User: The target is the protein component of ribonuclease P from Negativicutes.

Target sequence: MVKRFTLPKCGRLCQTKSFQAVYRSGKSYTNKLLVLYVLPNRSGKRRIGFAAGKRLGPAVVRNRLKRLLREAYRLHQGEILNGVDLVLVARQPLVKAGQAQTTKAFLEICSKAKLMAEKL

Starting nanobody, numbered sequentially along the chain: QVQLQESGGGLVQAGGSLRLSCAASGSDSIFYSMGWYRQAPGKEREFVAGIFHNGNAEYADSVKGRFTISRDNAKNTVYLQMNSLKPEDTAVYYCAVSDDPGTGFKYPEDEEEFYWGQGTQVTVSS

The two are predicted to dock like this:
Amino acid sequence: MVKRFTLPKCGRLCQTKSFQAVYRSGKSYTNKLLVLYVLPNRSGKRRIGFAAGKRLGPAVVRNRLKRLLREAYRLHQGEILNGVDLVLVARQPLVKAGQAQTTKAFLEICSKAKLMAEKL
Amino acid sequence: QVQLQESGGGLVQAGGSLRLSCAASGSDSIFYSMGWYRQAPGKEREFVAGIFHNGNAEYADSVKGRFTISRDNAKNTVYLQMNSLKPEDTAVYYCAVSDDPGTGFKYPEDEEEFYWGQGTQVTVSS
Repeated sequence: MVKRFTLPKCGRLCQTKSFQAVYRSGKSYTNKLLVLYVLPNRSGKRRIGFAAGKRLGPAVVRNRLKRLLREAYRLHQGEILNGVDLVLVARQPLVKAGQAQTTKAFLEICSKAKLMAEKL
Repeated sequence: QVQLQESGGGLVQAGGSLRLSCAASGSDSIFYSMGWYRQAPGKEREFVAGIFHNGNAEYADSVKGRFTISRDNAKNTVYLQMNSLKPEDTAVYYCAVSDDPGTGFKYPEDEEEFYWGQGTQVTVSS
């Protein structure tokens, strides 16, 4: 059966306090376009938040960046291990990136963080 | 409001060492990016070294192998150990910090949003 490529509300971090917990206590990984924060959880589920700081531009720009991040995750979420809370943060160079570059950077940073599920 | 207190500058002979420190206070925020820039007379300010909250460090090519950046997260303090100093290292050194978890170094848009120290003079005599 083909996996669903959706991002329901239950798989997302919804509150600023939840982002702060991941930033404060999680490990971070950085590449040219992204910062990924990873905090193991006890639930066995996976939740993800998307962030683009105000310095990256006006709301329309920041919303585009968050959409790029969400889309990269949505299409590949089945490849990522569970049991983690994640925050994916845009870096300045993402402002000029397209979806393909964003998706490649996402998969690369997940591999760096050892989050890629083992394929058998 | 964020306040930065820099120390450790001064005059040193070529080949010598100095250790800069910069303590950030006045906010309960985490400072995810902390680093050092420098400006010599008549030149533009340039990146020297930066460190993220997770301990990953970046260096300008001109200082790699000679300078070491570190941070104490409990004290919100960043340090720059400067070894094998050269006359070309003479500059005012500025502490730069950010409380934005996505901020990096060497991008003008990020640099415009840093909190900046007042600067400390480093002079390396030959």

Expert: All structures here, and all reported gains, losses and ties, are computed estimates rather than measurements.

User: What does mutating the binder's tyrosine 107 to arginine, in CDR3, do?

Expert: The design scores far below the template, which for now is the starting nanobody. Tyr107 rests against the target's Gln92 and Pro93, whereas the arginine design has no reliably predicted placement. A flexible, charged chain is probably a poor substitute for a flat ring here.

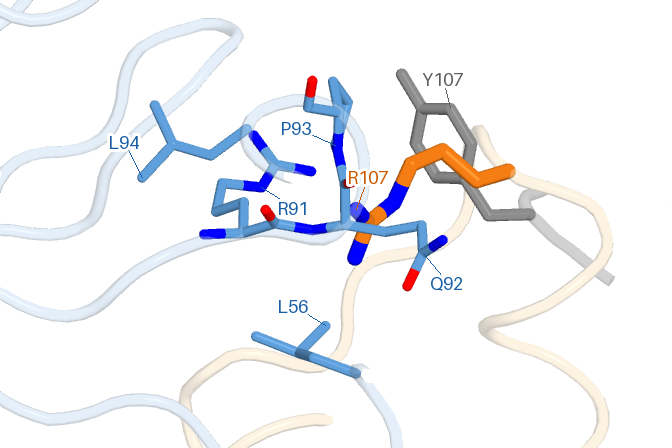
Tyrosine 107 to arginine, overlaid on the earlier pose near target Arg91, Gln92 and Pro93, with the old side chain gray, the new one orange and target residues blue. In every panel, a dashed line is a polar contact in that particular model; the text follows the consensus of the predictions, so the two can differ.

User: How about aspartate 110 to serine together with phenylalanine 114 to leucine, both in CDR3?

Expert: This pair lands far below the template. Asp110 only grazes the target's Arg55 and Gln92, and Phe114 has no consistent contact. The new complex is too uncertain to interpret, so neither mutation can be singled out.

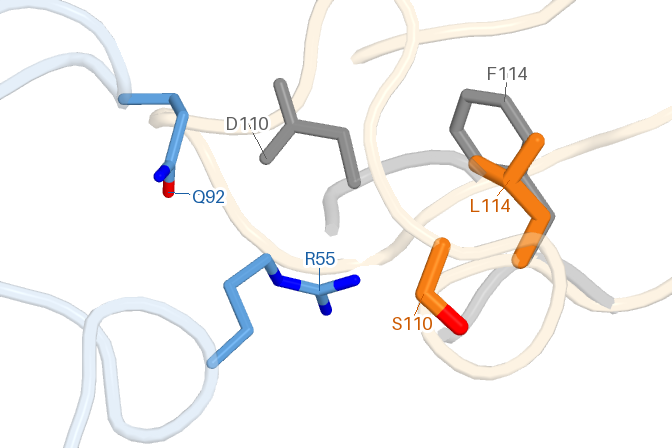
Aspartate 110 to serine and phenylalanine 114 to leucine, overlaid on the earlier pose near target Arg55 and Gln92.

User: And glutamate 109 to isoleucine, in the same loop?

Expert: It scores about level with the template, which stays. Glu109 lies against the target's Gln92, while isoleucine finds no lasting partner. New CDR2 contacts with the target's Arg24, Ser25 and Ser28 may offset that loss.

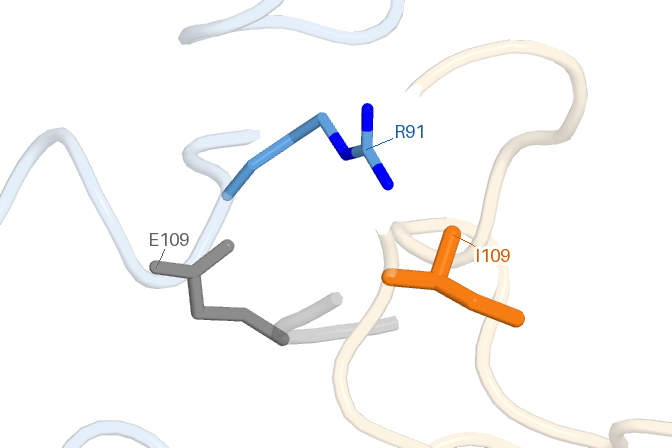
Glutamate 109 to isoleucine near target Arg91, with the old binder overlaid on the new pose.

User: What happens with tyrosine 107 to asparagine?

Expert: The design scores far below the template. No dependable pose emerges, and a short polar amide presumably cannot cover the target's Gln92 and Pro93 as the ring does.

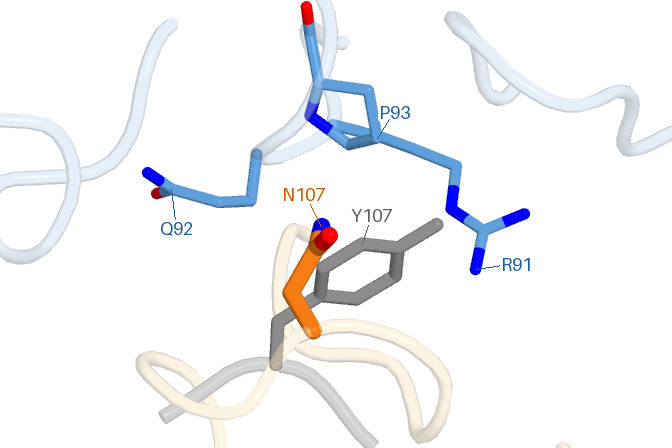
Tyrosine 107 to asparagine, overlaid on the earlier pose near target Arg91, Gln92 and Pro93.

User: And tyrosine 107 to glutamine?

Expert: That also falls far below the template, with the binder's placement unresolved. Glutamine reaches farther than asparagine, so length alone seems not to replace the ring's broad surface.

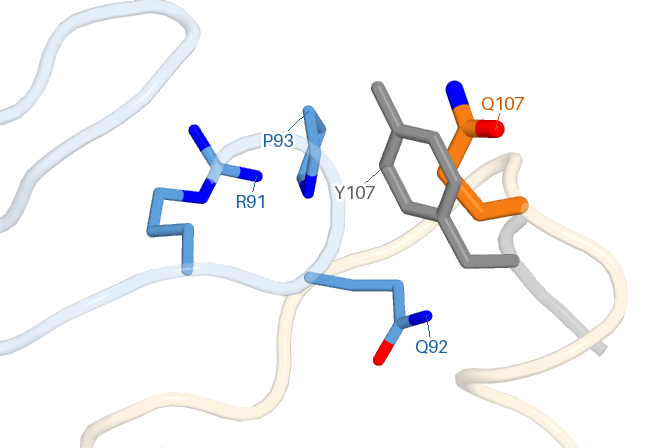
Tyrosine 107 to glutamine, overlaid on the earlier pose near target Arg91, Gln92 and Pro93.

User: What about tyrosine 107 to phenylalanine?

Expert: The result is roughly a tie, so the template keeps tyrosine. Phenylalanine still meets the target's Pro93 and exchanges Gln92 for Arg91. This suggests that the aromatic ring matters and the hydroxyl is dispensable.

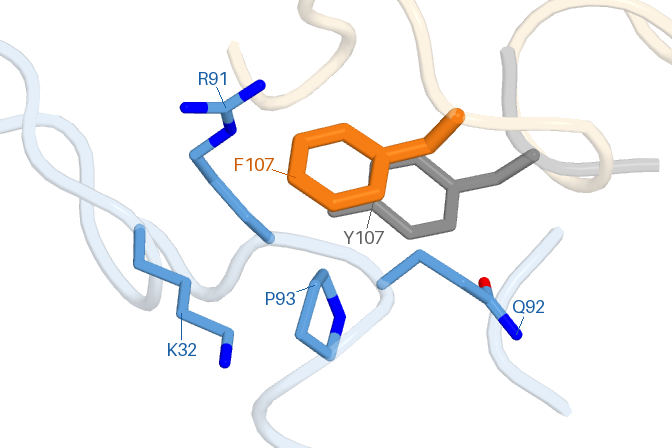
Tyrosine 107 to phenylalanine beside target Lys32, Arg91, Gln92 and Pro93.

User: In CDR1, how does tyrosine 32 to phenylalanine fare?

Expert: It scores about the same as the template and is not kept. The ring moves from the target's Tyr23 to Tyr37, while the binder's Ile30 picks up Tyr23 and its Pro101 reaches Val89. The hydrophobic contacts appear to rearrange without net benefit.

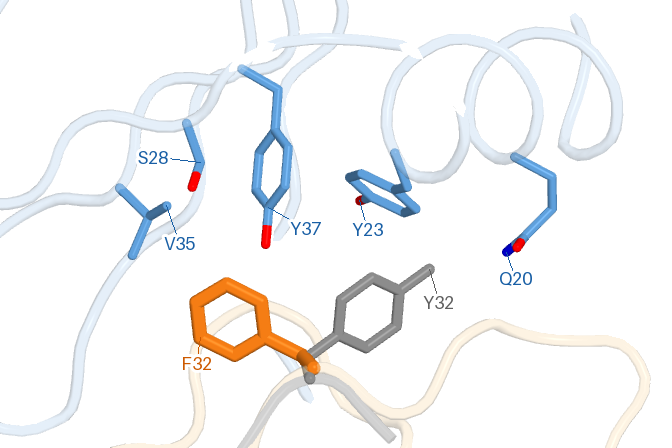
Tyrosine 32 to phenylalanine near target Gln20, Tyr23 and Tyr37.

User: What does glycine 102 to leucine do in CDR3?

Expert: It puts the design far below the template. Gly102 skims the target's Val35, Val89, Ala90 and Arg91, and leucine yields no trustworthy pose. There may be no room for a side chain, or the loop may need glycine's backbone flexibility.

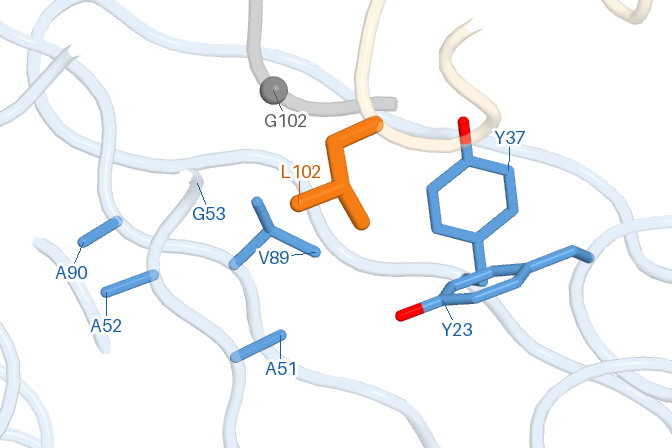
Glycine 102 to leucine near target Tyr23, Tyr37, Val89 and Ala90.

User: What about aspartate 110 to serine by itself?

Expert: This design scores above the template and replaces it. Where aspartate only brushed the target's Arg55 and Gln92, serine hydrogen-bonds to Arg91, perhaps because its small hydroxyl fits more easily. The binder's Phe52, Asn54 and Tyr107 gain contacts with the target's Ser28, Ser25 and Thr30, respectively, while Glu109 leaves Gln92.

The earlier double mutation therefore probably suffered from phenylalanine 114 to leucine, possibly through an effect on the loop's shape.

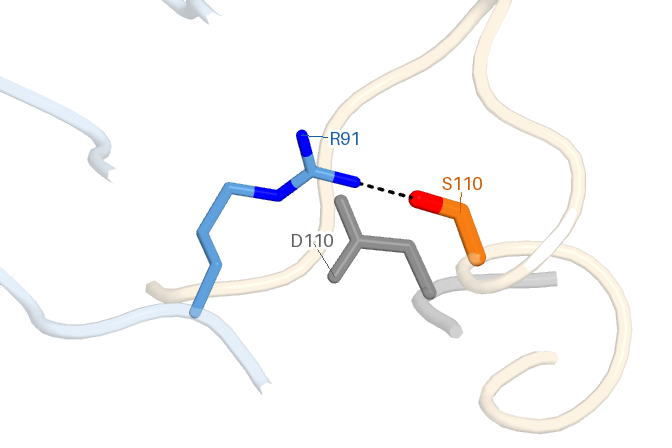
Aspartate 110 to serine beside target Arg91, with the old binder overlaid on the new pose.

User: How about asparagine 56 to threonine in CDR2, with glycine 104 to alanine in CDR3?

Expert: Together they score far above the template, and both are carried forward. Asn56 leaned on the target's Lys27, whereas threonine sits against Ser28 and hydrogen-bonds to its backbone. Alanine's methyl turns glycine's faint touch on the target's Thr30 and Arg91 into real packing.

The binder's Phe52 also reaches Thr30, and its Asn54 hydrogen-bonds to the target's Ser28 and the backbone of Tyr23. The fit along this strand looks closer, though the credit cannot be divided between the mutations.

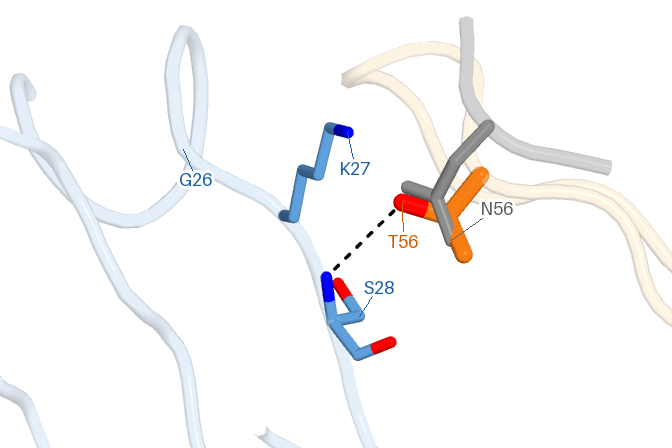
Asparagine 56 to threonine beside target Gly26, Lys27 and Ser28.

User: And isoleucine 30 to leucine, in CDR1?

Expert: The score is essentially unchanged, so isoleucine stays. Either hydrophobic chain lies against the target's Arg24. The binder's His53 gains a hydrogen bond to the Arg24 backbone, while Asn54 loses its bonds to the target's Tyr23 and Ser28, and Thr56 its packing on Ser28.

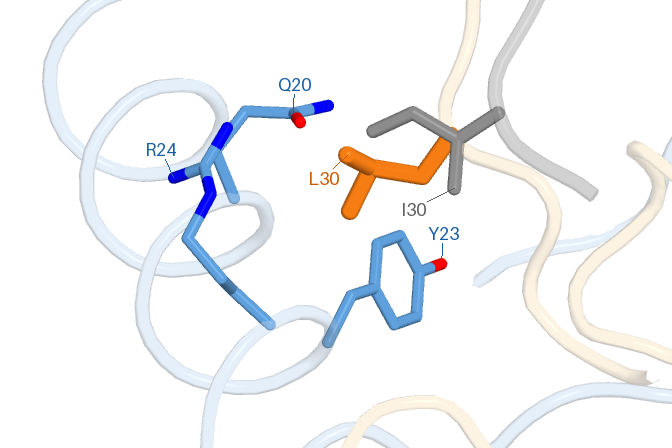
Isoleucine 30 to leucine near target Gln20, Tyr23 and Arg24.

User: What comes of glutamate 58 to tyrosine, in CDR2?

Expert: The design scores far below the template. Glu58 hydrogen-bonds to the target's Thr30, but tyrosine makes no stable contact, and the binder's Asn54 loses its bond to the target's Tyr23 backbone. Beyond the lost bonds, the bulky ring may unsettle how CDR2 sits.

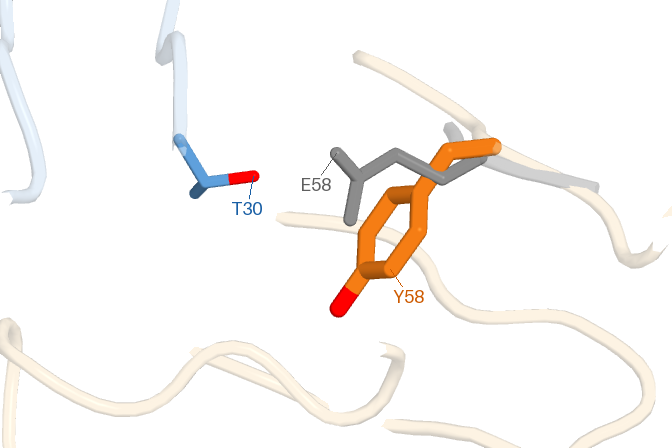
Glutamate 58 to tyrosine near target Thr30.

User: What about tyrosine 107 to serine plus serine 110 to glutamine?

Expert: The combination ends up far below the template, without a credible pose. In the current template, Tyr107 spans the target's Thr30, Asn31, Lys32 and Arg91, and Ser110 hydrogen-bonds to Arg91. Losing the ring is a likely cause, but glutamine may contribute too.

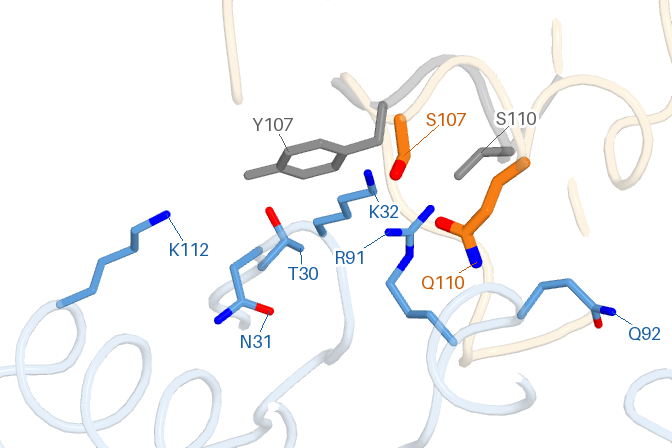
Tyrosine 107 to serine and serine 110 to glutamine, overlaid on the earlier pose near target Thr30, Asn31, Lys32 and Arg91.

User: How does tyrosine 32 to lysine turn out?

Expert: It scores far below the template. Tyr32 now hydrogen-bonds to the target's Gln20 and rests on Tyr23, and lysine holds neither. The binder's Ile30 also leaves the target's Arg24, and Asn54 stops packing against Ser25 and Gly26, although His53 gains a bond to the Tyr23 backbone. Since phenylalanine was tolerated earlier, the missing ring or a positive charge near Arg24 may be responsible.

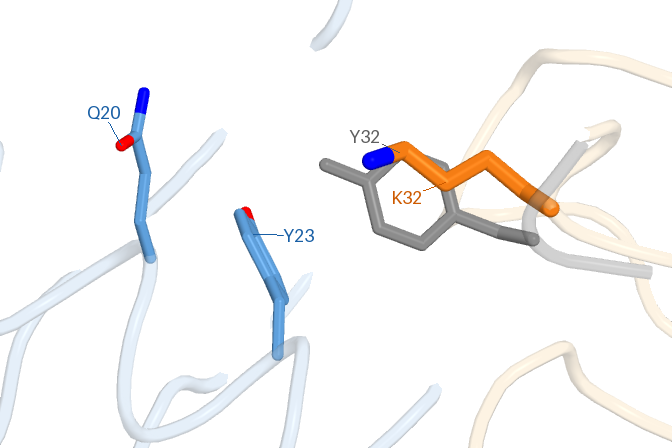
Tyrosine 32 to lysine near target Gln20 and Tyr23.

User: And tyrosine 107 to aspartate?

Expert: This one comes in far below the template, and the prediction cannot settle on a placement. A negative charge might seem suited to the target's Lys32 and Arg91, but their long side chains also offer nonpolar surface, which a ring probably uses better.

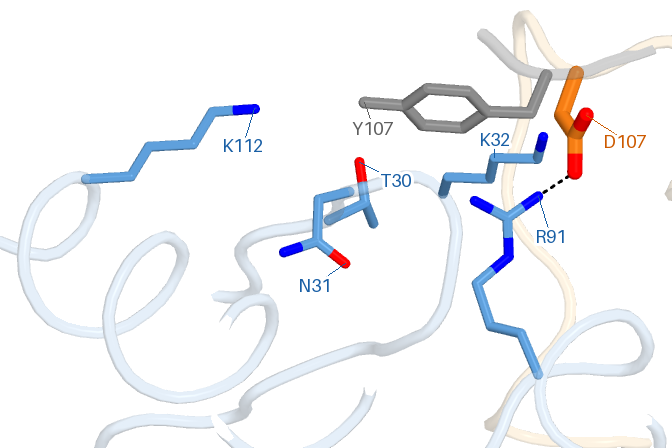
Tyrosine 107 to aspartate, overlaid on the earlier pose near target Thr30, Asn31, Lys32 and Arg91.

User: In CDR2, what about asparagine 54 to threonine with threonine 56 to histidine?

Expert: They score far below the template. Asn54 hydrogen-bonds to the target's Ser28 and the backbones of Tyr23 and Gly26, whereas threonine merely grazes Gly26. His56 loses threonine's hold on Ser28. The binder's Phe52 and Glu58 lose contacts along the same target strand, though His53 gains a bond to the Tyr23 backbone. The polar network seems to unravel, and either mutation could be the cause.

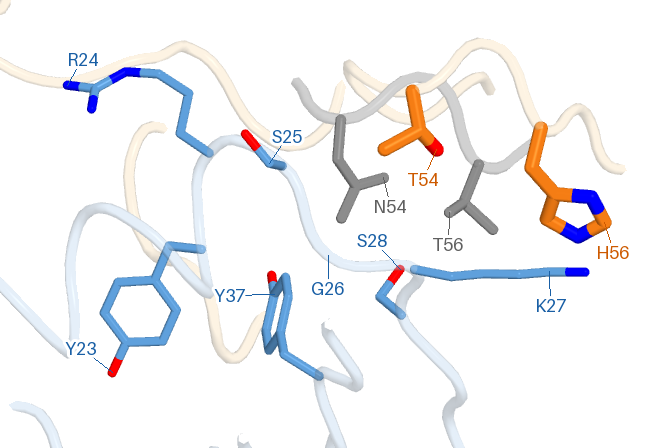
Asparagine 54 to threonine and threonine 56 to histidine beside target Tyr23 through Ser28.

User: And tyrosine 107 to lysine with glutamate 113 to aspartate?

Expert: Their design scores far below the template and has no convincing pose. Lysine replaces the ring with a positive charge near the target's Lys32 and Arg91. In the template, Glu113 makes a backbone hydrogen bond with the target's Arg55. The ring's loss fits the other results, but the shorter acid's effect is not isolated.

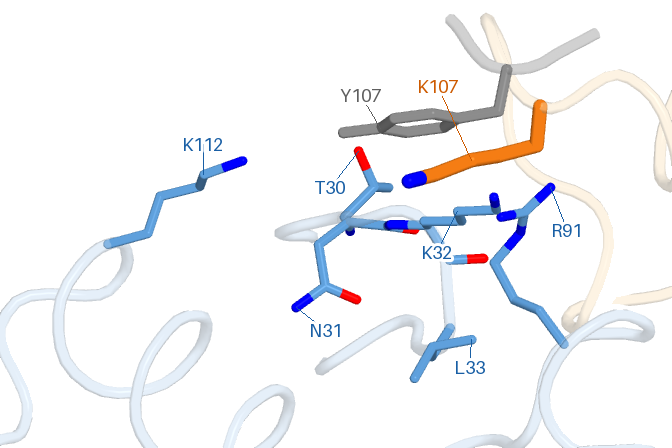
Tyrosine 107 to lysine, overlaid on the earlier pose near target Thr30, Asn31, Lys32 and Arg91.

User: What does tyrosine 107 to phenylalanine do on the current template?

Expert: Here it scores above the template and is kept. The ring stays against the target's Asn31, Lys32 and Arg91 but leaves Thr30, and the binder's Glu58 loses its hydrogen bond to Thr30, so that bond appears dispensable. These contacts do not explain the gain. The same mutation was neutral when the ring lay by the target's Pro93, so its value seems to depend on its surroundings.

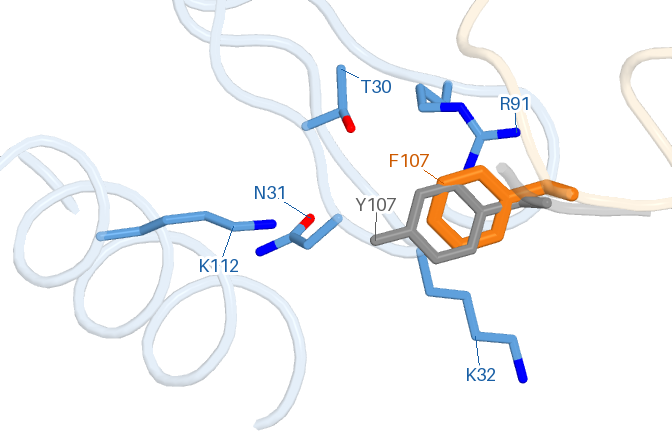
Tyrosine 107 to phenylalanine beside target Thr30, Asn31, Lys32 and Arg91.

User: Which design is best overall?

Expert: That last one, which scores far above the starting nanobody and has a confidently predicted interface. It carries asparagine 56 to threonine, glycine 104 to alanine, tyrosine 107 to phenylalanine and aspartate 110 to serine.

Final sequence: QVQLQESGGGLVQAGGSLRLSCAASGSDSIFYSMGWYRQAPGKEREFVAGIFHNGTAEYADSVKGRFTISRDNAKNTVYLQMNSLKPEDTAVYYCAVSDDPGTAFKFPESEEEFYWGQGTQVTVSS

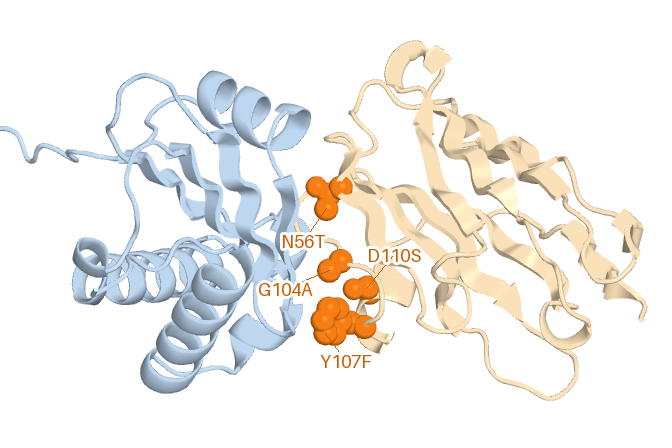
The whole final complex, with the target pale blue, the binder pale orange and side chains that differ from the start as orange spheres.

User: What does this target want from a binder?

Expert: In CDR3, the predictions favor an aromatic ring at 107, preferably phenylalanine, against the target's Asn31, Lys32 and Arg91. Small residues suit the positions nearby, with Ala104 packing against Arg91 and Ser110 hydrogen-bonding to it. The binder's Asp100 and Glu113 form salt bridges with the target's Arg55, Glu109 forms one with Arg91, and Pro101 rests on the target's Tyr23 and Tyr37, though these roles are largely untested.

In CDR2, they favor compact hydrogen-bonding side chains, Asn54 and Thr56, along the target's Tyr23 to Ser28, with Phe52 packing beside them. In CDR1, they favor a ring at 32 near the target's Tyr23 and a branched hydrophobic residue at 30 against Arg24.

They disfavor nonaromatic polar or charged residues at binder position 107, lysine at 32, leucine at 102, tyrosine at 58, threonine at 54 combined with histidine at 56, and probably leucine at 114.